Scientist: The target is acylphosphatase from Methanococcoides burtonii: MNTTDDVSCAEIYVSGRVQGVYFRGFTQKTATSLGLMGYAQNLPDGRVKVVAQGKRSCISELLDHLHIGPELSNVECIEVGWMGLSDTFTDFFIKR

The starting design is a 63-residue minibinder: MILFIVTVILRKDGVETVTPLIFPDATKEEQHEAARKAAKFIRENKDNYYYTLKMEEKEVGVN

In silico complex, binder last:
Amino acid sequence: MNTTDDVSCAEIYVSGRVQGVYFRGFTQKTATSLGLMGYAQNLPDGRVKVVAQGKRSCISELLDHLHIGPELSNVECIEVGWMGLSDTFTDFFIKR
Amino acid sequence: MILFIVTVILRKDGVETVTPLIFPDATKEEQHEAARKAAKFIRENKDNYYYTLKMEEKEVGVN
């Protein structure tokens, strides 16, 4: 039986007009307010990669926000996978 | 007419399910609600799946 409050780690890829529109900053602010750790990173192919670790319910809430994105963005596709936990995250940062 | 289409793609154990949700002439606010509804559906029903949400606009009546 799954519980929504177990600690999980999500690997998320966001496509569309998502670079140069404050998407990583939006993600950092949102994830930090939800108590999530991890990072947001612009990829060379134009996507934004988001790794978010914390309570499953908080990751789900982050995803609700990412589907919308900040006002200047246009999110065309979000891919979500679940990955193993890391003990190295201490905050949510923007990864260059 | 412009359709806003949210396509939910769910994958588990090599099985892929594709479900399109279609919203004619959606305002930006309606597009946000559509994306939120799709995310809610996944959260409530398919929490542990690998998934993809695709969001696109398509003009209808052009061949």
């Amino acid at each position: 039986m799954n519980t929504t409050d177990d600690v999980s780690c999500a690997e998320i890829y966001v496509s569309g007009r998502v670079q140069g529109v404050y998407f990583r900053g939006f993600t950092q602010k949102t994830a930090t307010s939800l108590g999530l750790m991890g990072y947001a990173q612009n990829l060379p192919d134009g996507r934004v990669k988001v790794v978010a670790q914390g309570k499953r319910s908080c990751i789900s809430e982050l995803l609700d926000h990412l589907h919308i994105g900040p006002e200047l963005s246009n999110v065309e596709c979000i891919e979500v996978g679940w990955m193993g936990l890391s003990d190295t995250f201490t905050d949510f940062f923007i990864k260059r | 007419m412009i359709l806003f289409i949210v396509t939910v793609i769910l994958r588990k154990d090599g099985v892929e399910t594709v479900t399109p949700l279609i919203f004619p002439d959606a305002t930006k606010e309606e597009q946000h609600e559509a994306a939120r509804k799709a995310a809610k559906f996944i959260r409530e029903n398919k929490d542990n799946y690998y998934y993809t949400l695709k969001m696109e606009e398509k003009e209808v009546g052009v061949n």

How does it sit on the target?

Colleague: Its third strand pairs with a target strand, with backbone hydrogen bonds from binder Tyr51, Leu53 and Met55 to target Val80, Ile78 and Glu76. Its first helix lies against the target's helical residues Ser60, Asp64, His67 and Ile68, and the intervening loop reaches target Arg56 and Trp82. Every structure and effect here comes from computation rather than measurement.

Scientist: What is the expected outcome of R43Y?

Colleague: Binding is likely impaired. In the binder's helix, Arg43 rests against target Ser60 and forms a salt bridge with Asp64. The tyrosine design has no reliable pose, but losing that charge pair is a plausible cause.

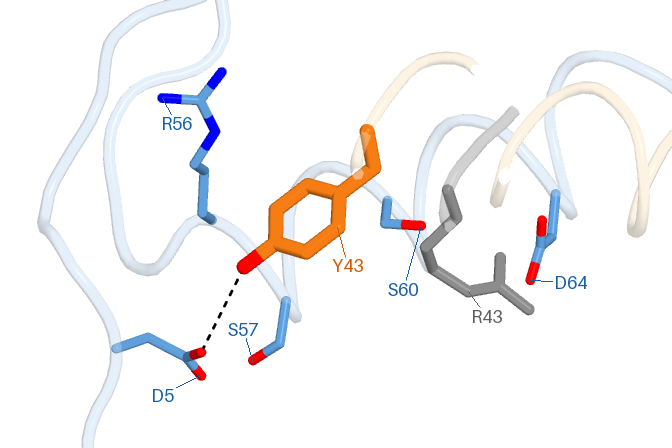
R43Y, with the old side chain gray, the new one orange and target residues, including Ser60 and Asp64, blue. Each close-up shows one of several predicted models, with close polar atoms joined by dashes; some don't hold up in repeat predictions, and the text doesn't count them.

Scientist: Can Y51V out-bind the starting design?

Colleague: No, it is predicted to fall short. Binder Tyr51 both pairs with and packs against target Val80. Valine suits strands but may be too small here, though its placement is too uncertain to tell.

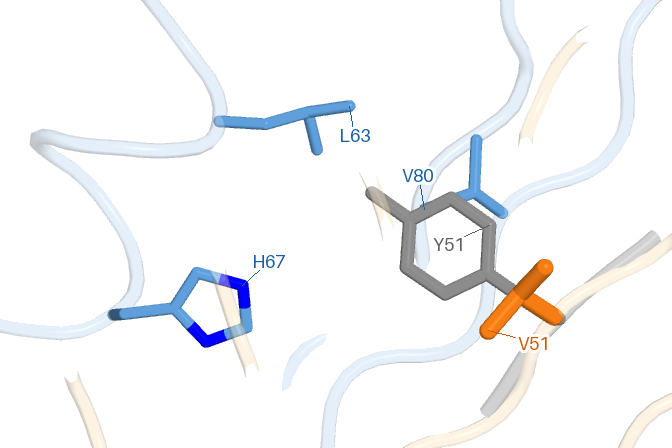
Y51V beside target Leu63, His67 and Val80.

Scientist: Is Y49Q a gain or a loss?

Colleague: A large predicted gain. In the binder's loop, Tyr49 has a backbone hydrogen bond to target Trp82, and Gln49 bonds to it backbone to backbone. Binder Arg36 gains contact with target Asp64, and binder Arg43 adds packing on Leu63 and a bond to Ser60's backbone, while binder Asn48 loses its bond to Arg56. Glutamine may let the loop and helix settle better. This design becomes the incumbent, the base for further substitutions.

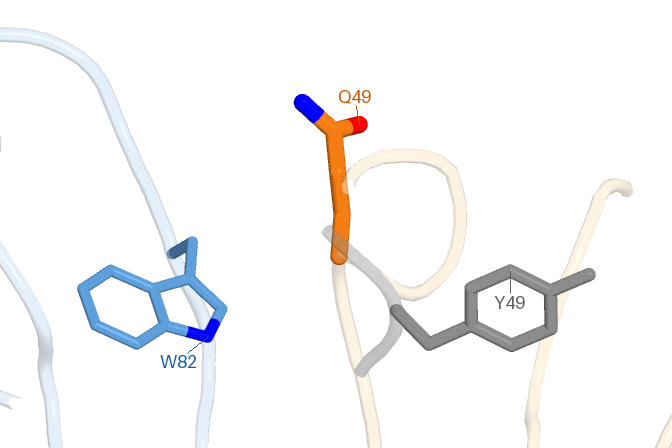
Y49Q beside target Trp82.

Scientist: Does Q49Y with T52W make the binder stick better?

Colleague: No, predicted binding is much worse, with no dependable pose. The pair undoes the favorable loop substitution and puts a bulky ring on the binder's strand, where Thr52 lies against target Glu79. The reversal alone could explain the loss, so tryptophan's effect is unclear.

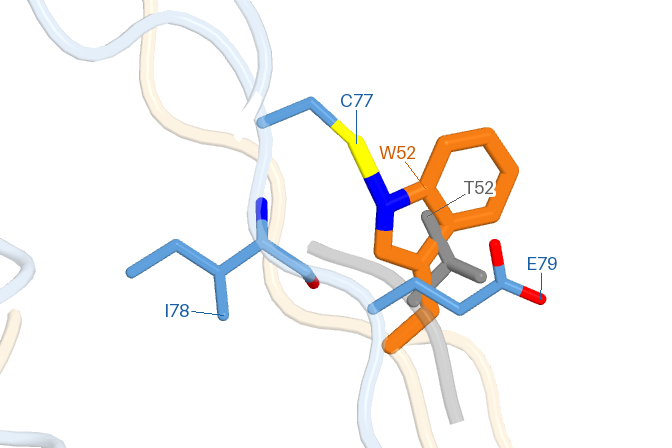
T52W beside target Cys77, Ile78 and Glu79.

Scientist: Would R43Y, made on the incumbent, bind less well?

Colleague: Yes, far less well in the prediction. Here binder Arg43 hydrogen-bonds to target Arg56 and Ser60, packs against Ser60, Leu63 and Trp82, and pairs with Asp64. The variant cannot be placed with confidence. A rigid, neutral ring probably cannot replace a long chain with a charged tip.

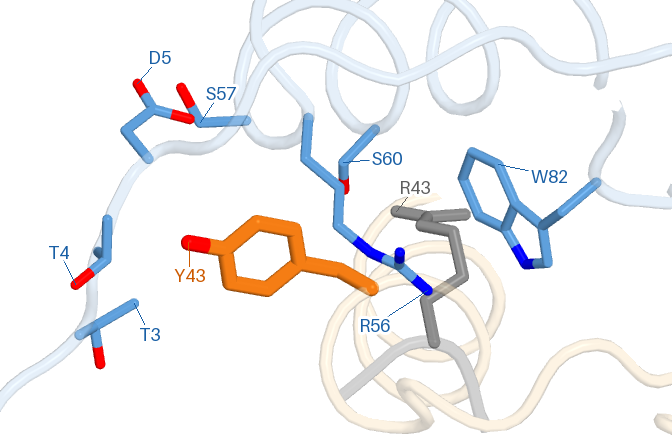
R43Y beside target Arg56, Ser60 and Trp82.

Scientist: What is expected of R36K with R43L?

Colleague: Binding is likely much impaired, and no clear pose emerges. Both binder arginines contact target Asp64 from the helix. Lysine keeps the charge, whereas leucine cannot form a salt bridge, so I suspect R43L, but the two effects are not separated.

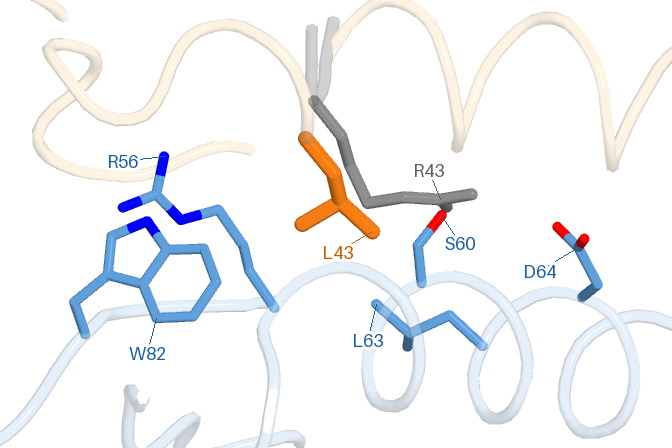
R43L beside target Ser60, Leu63 and Asp64.

Scientist: Can K46F with M55I out-bind the incumbent?

Colleague: No, it is predicted to fall far short. Lys46 in the binder's loop touches target Arg56, while Met55 in its strand lies against Val75 and Glu76. Both flexible side chains give way to stiffer ones that may fit poorly. The resulting geometry is uncertain, and either could be responsible.

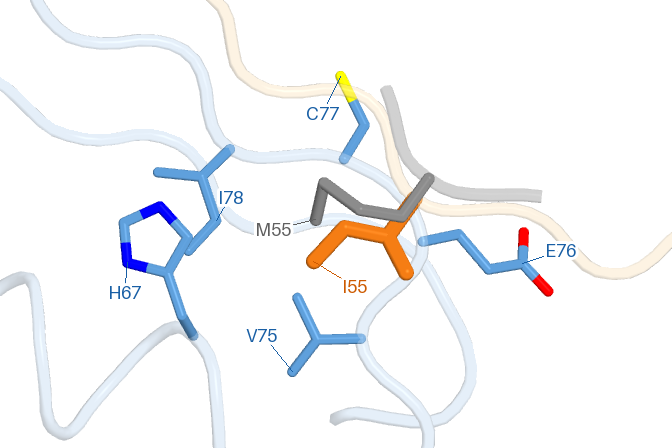
M55I beside target His67, Val75 and Glu76.

Scientist: Is L53F a gain or a loss, in your view?

Colleague: A large computed loss. Phe53 keeps the binder leucine's strand pairing and contact with target His67, and adds packing on Ile78. However, binder Ala39 leaves His67, and binder Arg43 loses Leu63 and its bond to Ser60's backbone. The larger ring may nudge the helix out of place.

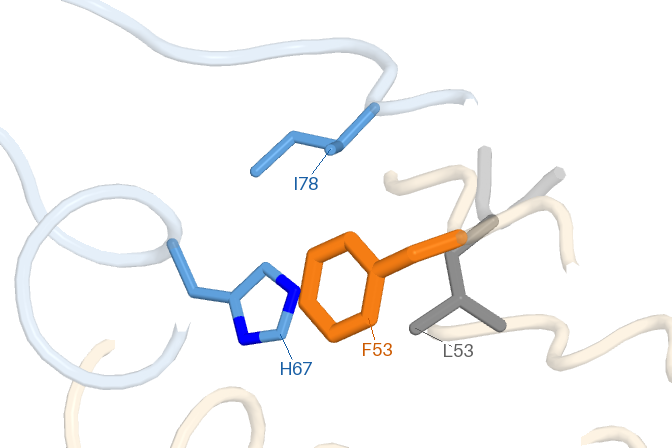
L53F beside target His67 and Ile78.

Scientist: Does A39R improve binding?

Colleague: No, it makes modelled binding much worse. Ala39 in the binder's helix sits against target His67. Arginine keeps that contact and adds a salt bridge to Asp64, and binder Ala35 and Met55 also reach His67. But binder Arg36 loses Asp64, and binder Arg43 loses its packing on Ser60 and its bond to that backbone. The new arginine seems to crowd its neighbors.

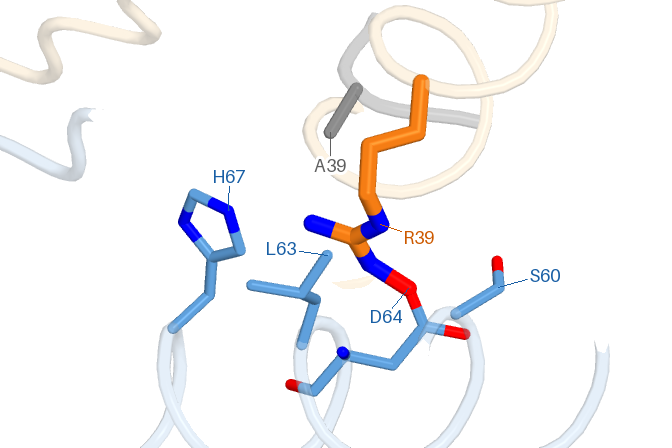
A39R beside target Asp64 and His67.

Scientist: Would R36E bind less well than the incumbent?

Colleague: Yes, it is expected to. Binder Arg36 lies against target Asp64, whereas glutamate finds no lasting contact, plausibly because like charges repel. Binder Tyr51 gains contacts with Leu63 and His67, but in the binder's helix Ala39 loses His67 and Arg43 loses part of its hold on Ser60.

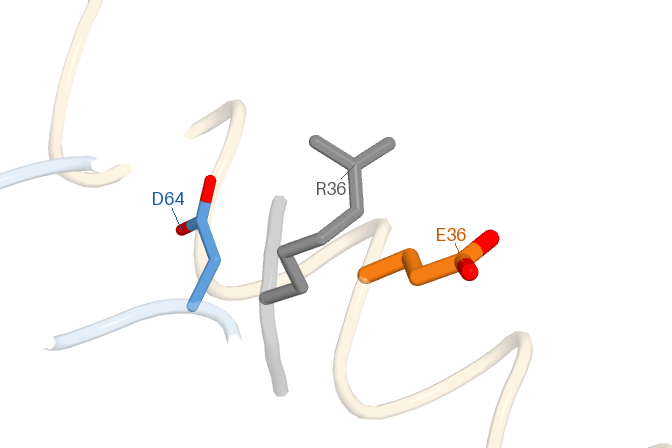
R36E beside target Asp64.

Scientist: What is the expected outcome of L53A?

Colleague: Binding is likely much impaired, with no trustworthy pose. Alanine is probably too short to reproduce binder Leu53's packing against target His67. Taken with phenylalanine, this suggests the position needs a medium-sized side chain.

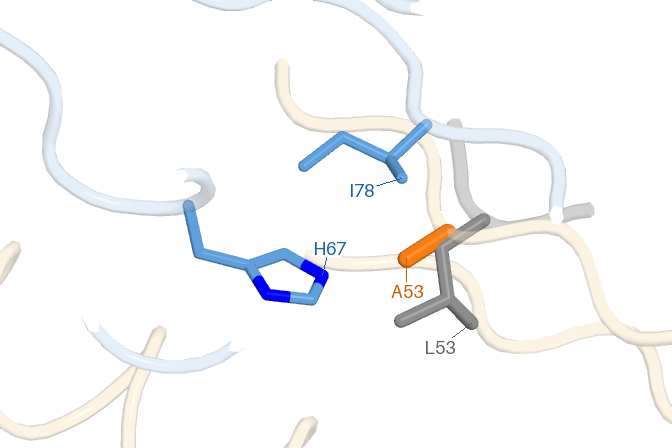
L53A beside target His67 and Ile78.

Scientist: Can K28Q with Y51F beat the incumbent?

Colleague: No, its predicted binding falls far short. Lys28 in the binder's helix only grazes target Asn74, and binder Tyr51 sits against Val80. The substitutions remove a charge and a hydroxyl. The new pose is unresolved, and the old contacts neither explain so large a drop nor single out a cause.

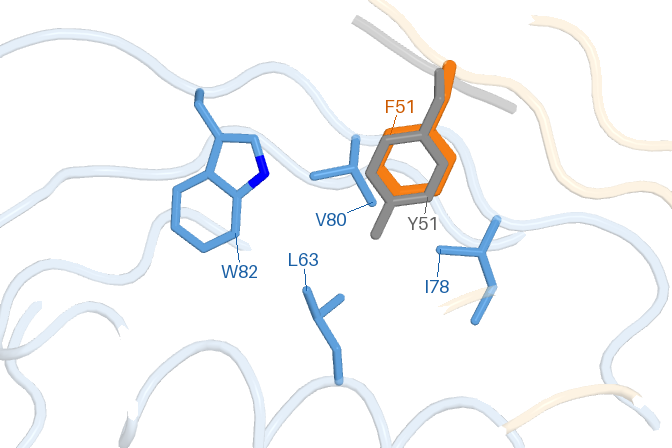
Y51F laid onto the earlier design's pose, beside target Leu63, Val80 and Trp82.

Scientist: Is D47P a gain or a loss?

Colleague: A predicted gain, making it the new incumbent. Asp47 in the binder's loop has no stable target contact, and proline just brushes target Arg56. Binder Tyr50 gains packing on Val80, while binder Lys46, Gln49 and Leu53 lose contacts with Arg56, Trp82 and His67, respectively. These changes do not explain the gain, though proline may stiffen the loop in a useful shape.

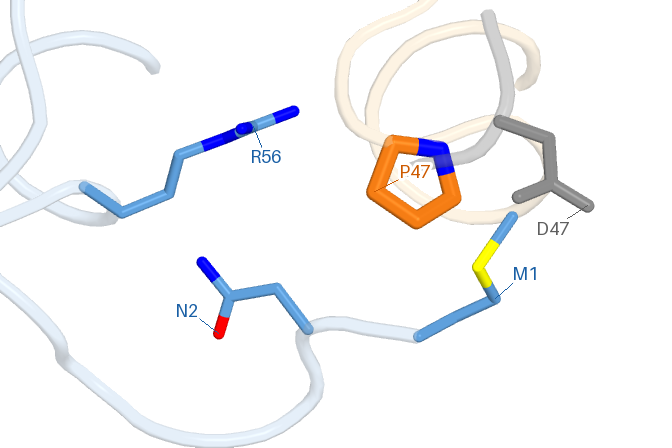
D47P near target Arg56, with the old binder laid onto the new pose.

Scientist: Does K40R with Y50N make it stick better?

Colleague: Yes, predicted binding improves, and both are carried forward. In the binder's helix, Arg40 keeps lysine's salt bridge to target Asp64. In its loop, Asn50 gives up tyrosine's contacts with Glu79 and Val80, stays against Gly81 and hydrogen-bonds to Trp82's backbone. Binder Lys28 and Gln49 gain bonds to Asn74 and Trp82, respectively. A small amide may suit the end of the target strand, but neither substitution can be credited alone.

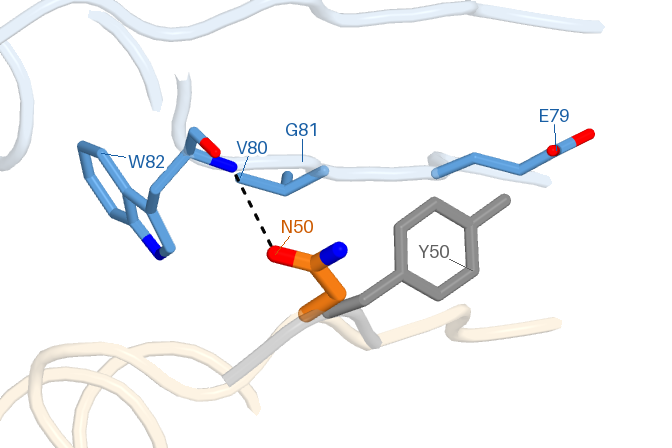
Y50N beside target Glu79, Val80, Gly81 and Trp82.

Scientist: Would R43Y on this incumbent bind less well?

Colleague: Yes, far less well, as modelled. Binder Tyr43 rests against target Arg56, Ser57 and Ser60, but lacks arginine's hydrogen bonds and its salt bridge to Asp64. Elsewhere, target His67 and Arg56 change partners, and binder Lys28 loses its bond to Asn74. Packing alone appears unable to replace the polar network.

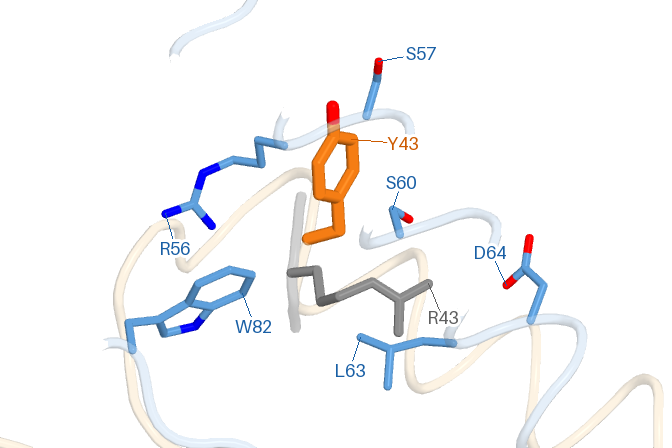
R43Y beside target Arg56, Ser57, Ser60 and Asp64.

Scientist: What is expected of R36Y?

Colleague: Binding is likely impaired. Binder Tyr36 touches target Asp64 as arginine does, and binder Leu53 regains His67. However, binder Lys28 loses its bond to Asn74, and binder Arg43 loses its bond to Arg56 and packing on Trp82. As with glutamate, removing positive charge near Asp64 may be the cost.

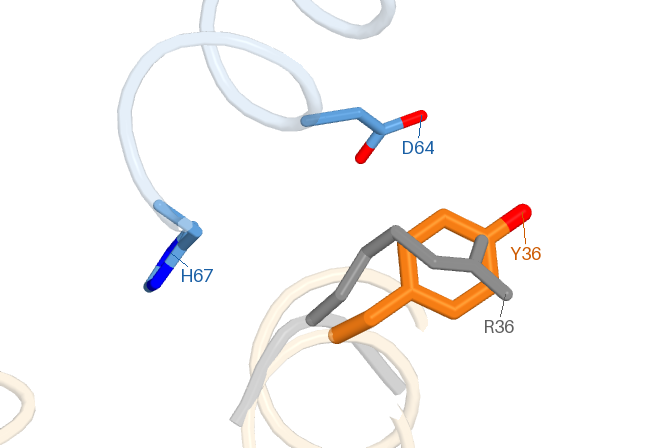
R36Y beside target Asp64 and His67.

Scientist: Which design ranks best overall?

Colleague: The one carrying K40R, D47P, Y49Q and Y50N. It has a confidently modelled interface and is predicted to bind far better than the start: MILFIVTVILRKDGVETVTPLIFPDATKEEQHEAARKAARFIRENKPNQNYTLKMEEKEVGVN

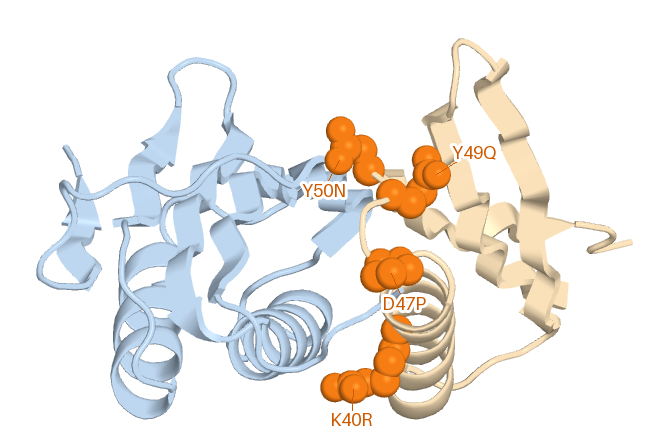
The final complex, with the target pale blue, the binder pale orange and side chains that differ from the start as orange spheres.

Scientist: So what does this target want from a binder?

Colleague: The predictions favor a strand paired with target Glu76, Ile78 and Val80, beside a helix that brings positive charge to target Asp64. On the binder's helix, that means arginine at 36, 40 and especially 43, where it also engages target Ser60, Leu63 and Trp82, with a small alanine at 39 against His67. On the binder's strand, they favor tyrosine at 51 and medium-sized leucine at 53, with less direct support for Thr52 and Met55. In its loop, they favor Pro47 and Gln49, plus Asn50 in the company of Arg40.

They disfavor replacing binder Arg43 with tyrosine, removing the positive charge at 36, putting valine at 51, and shrinking or enlarging Leu53. Extra bulk at 39 or 53 adds local contacts, yet predicted binding falls as the helix loses some of its existing ones.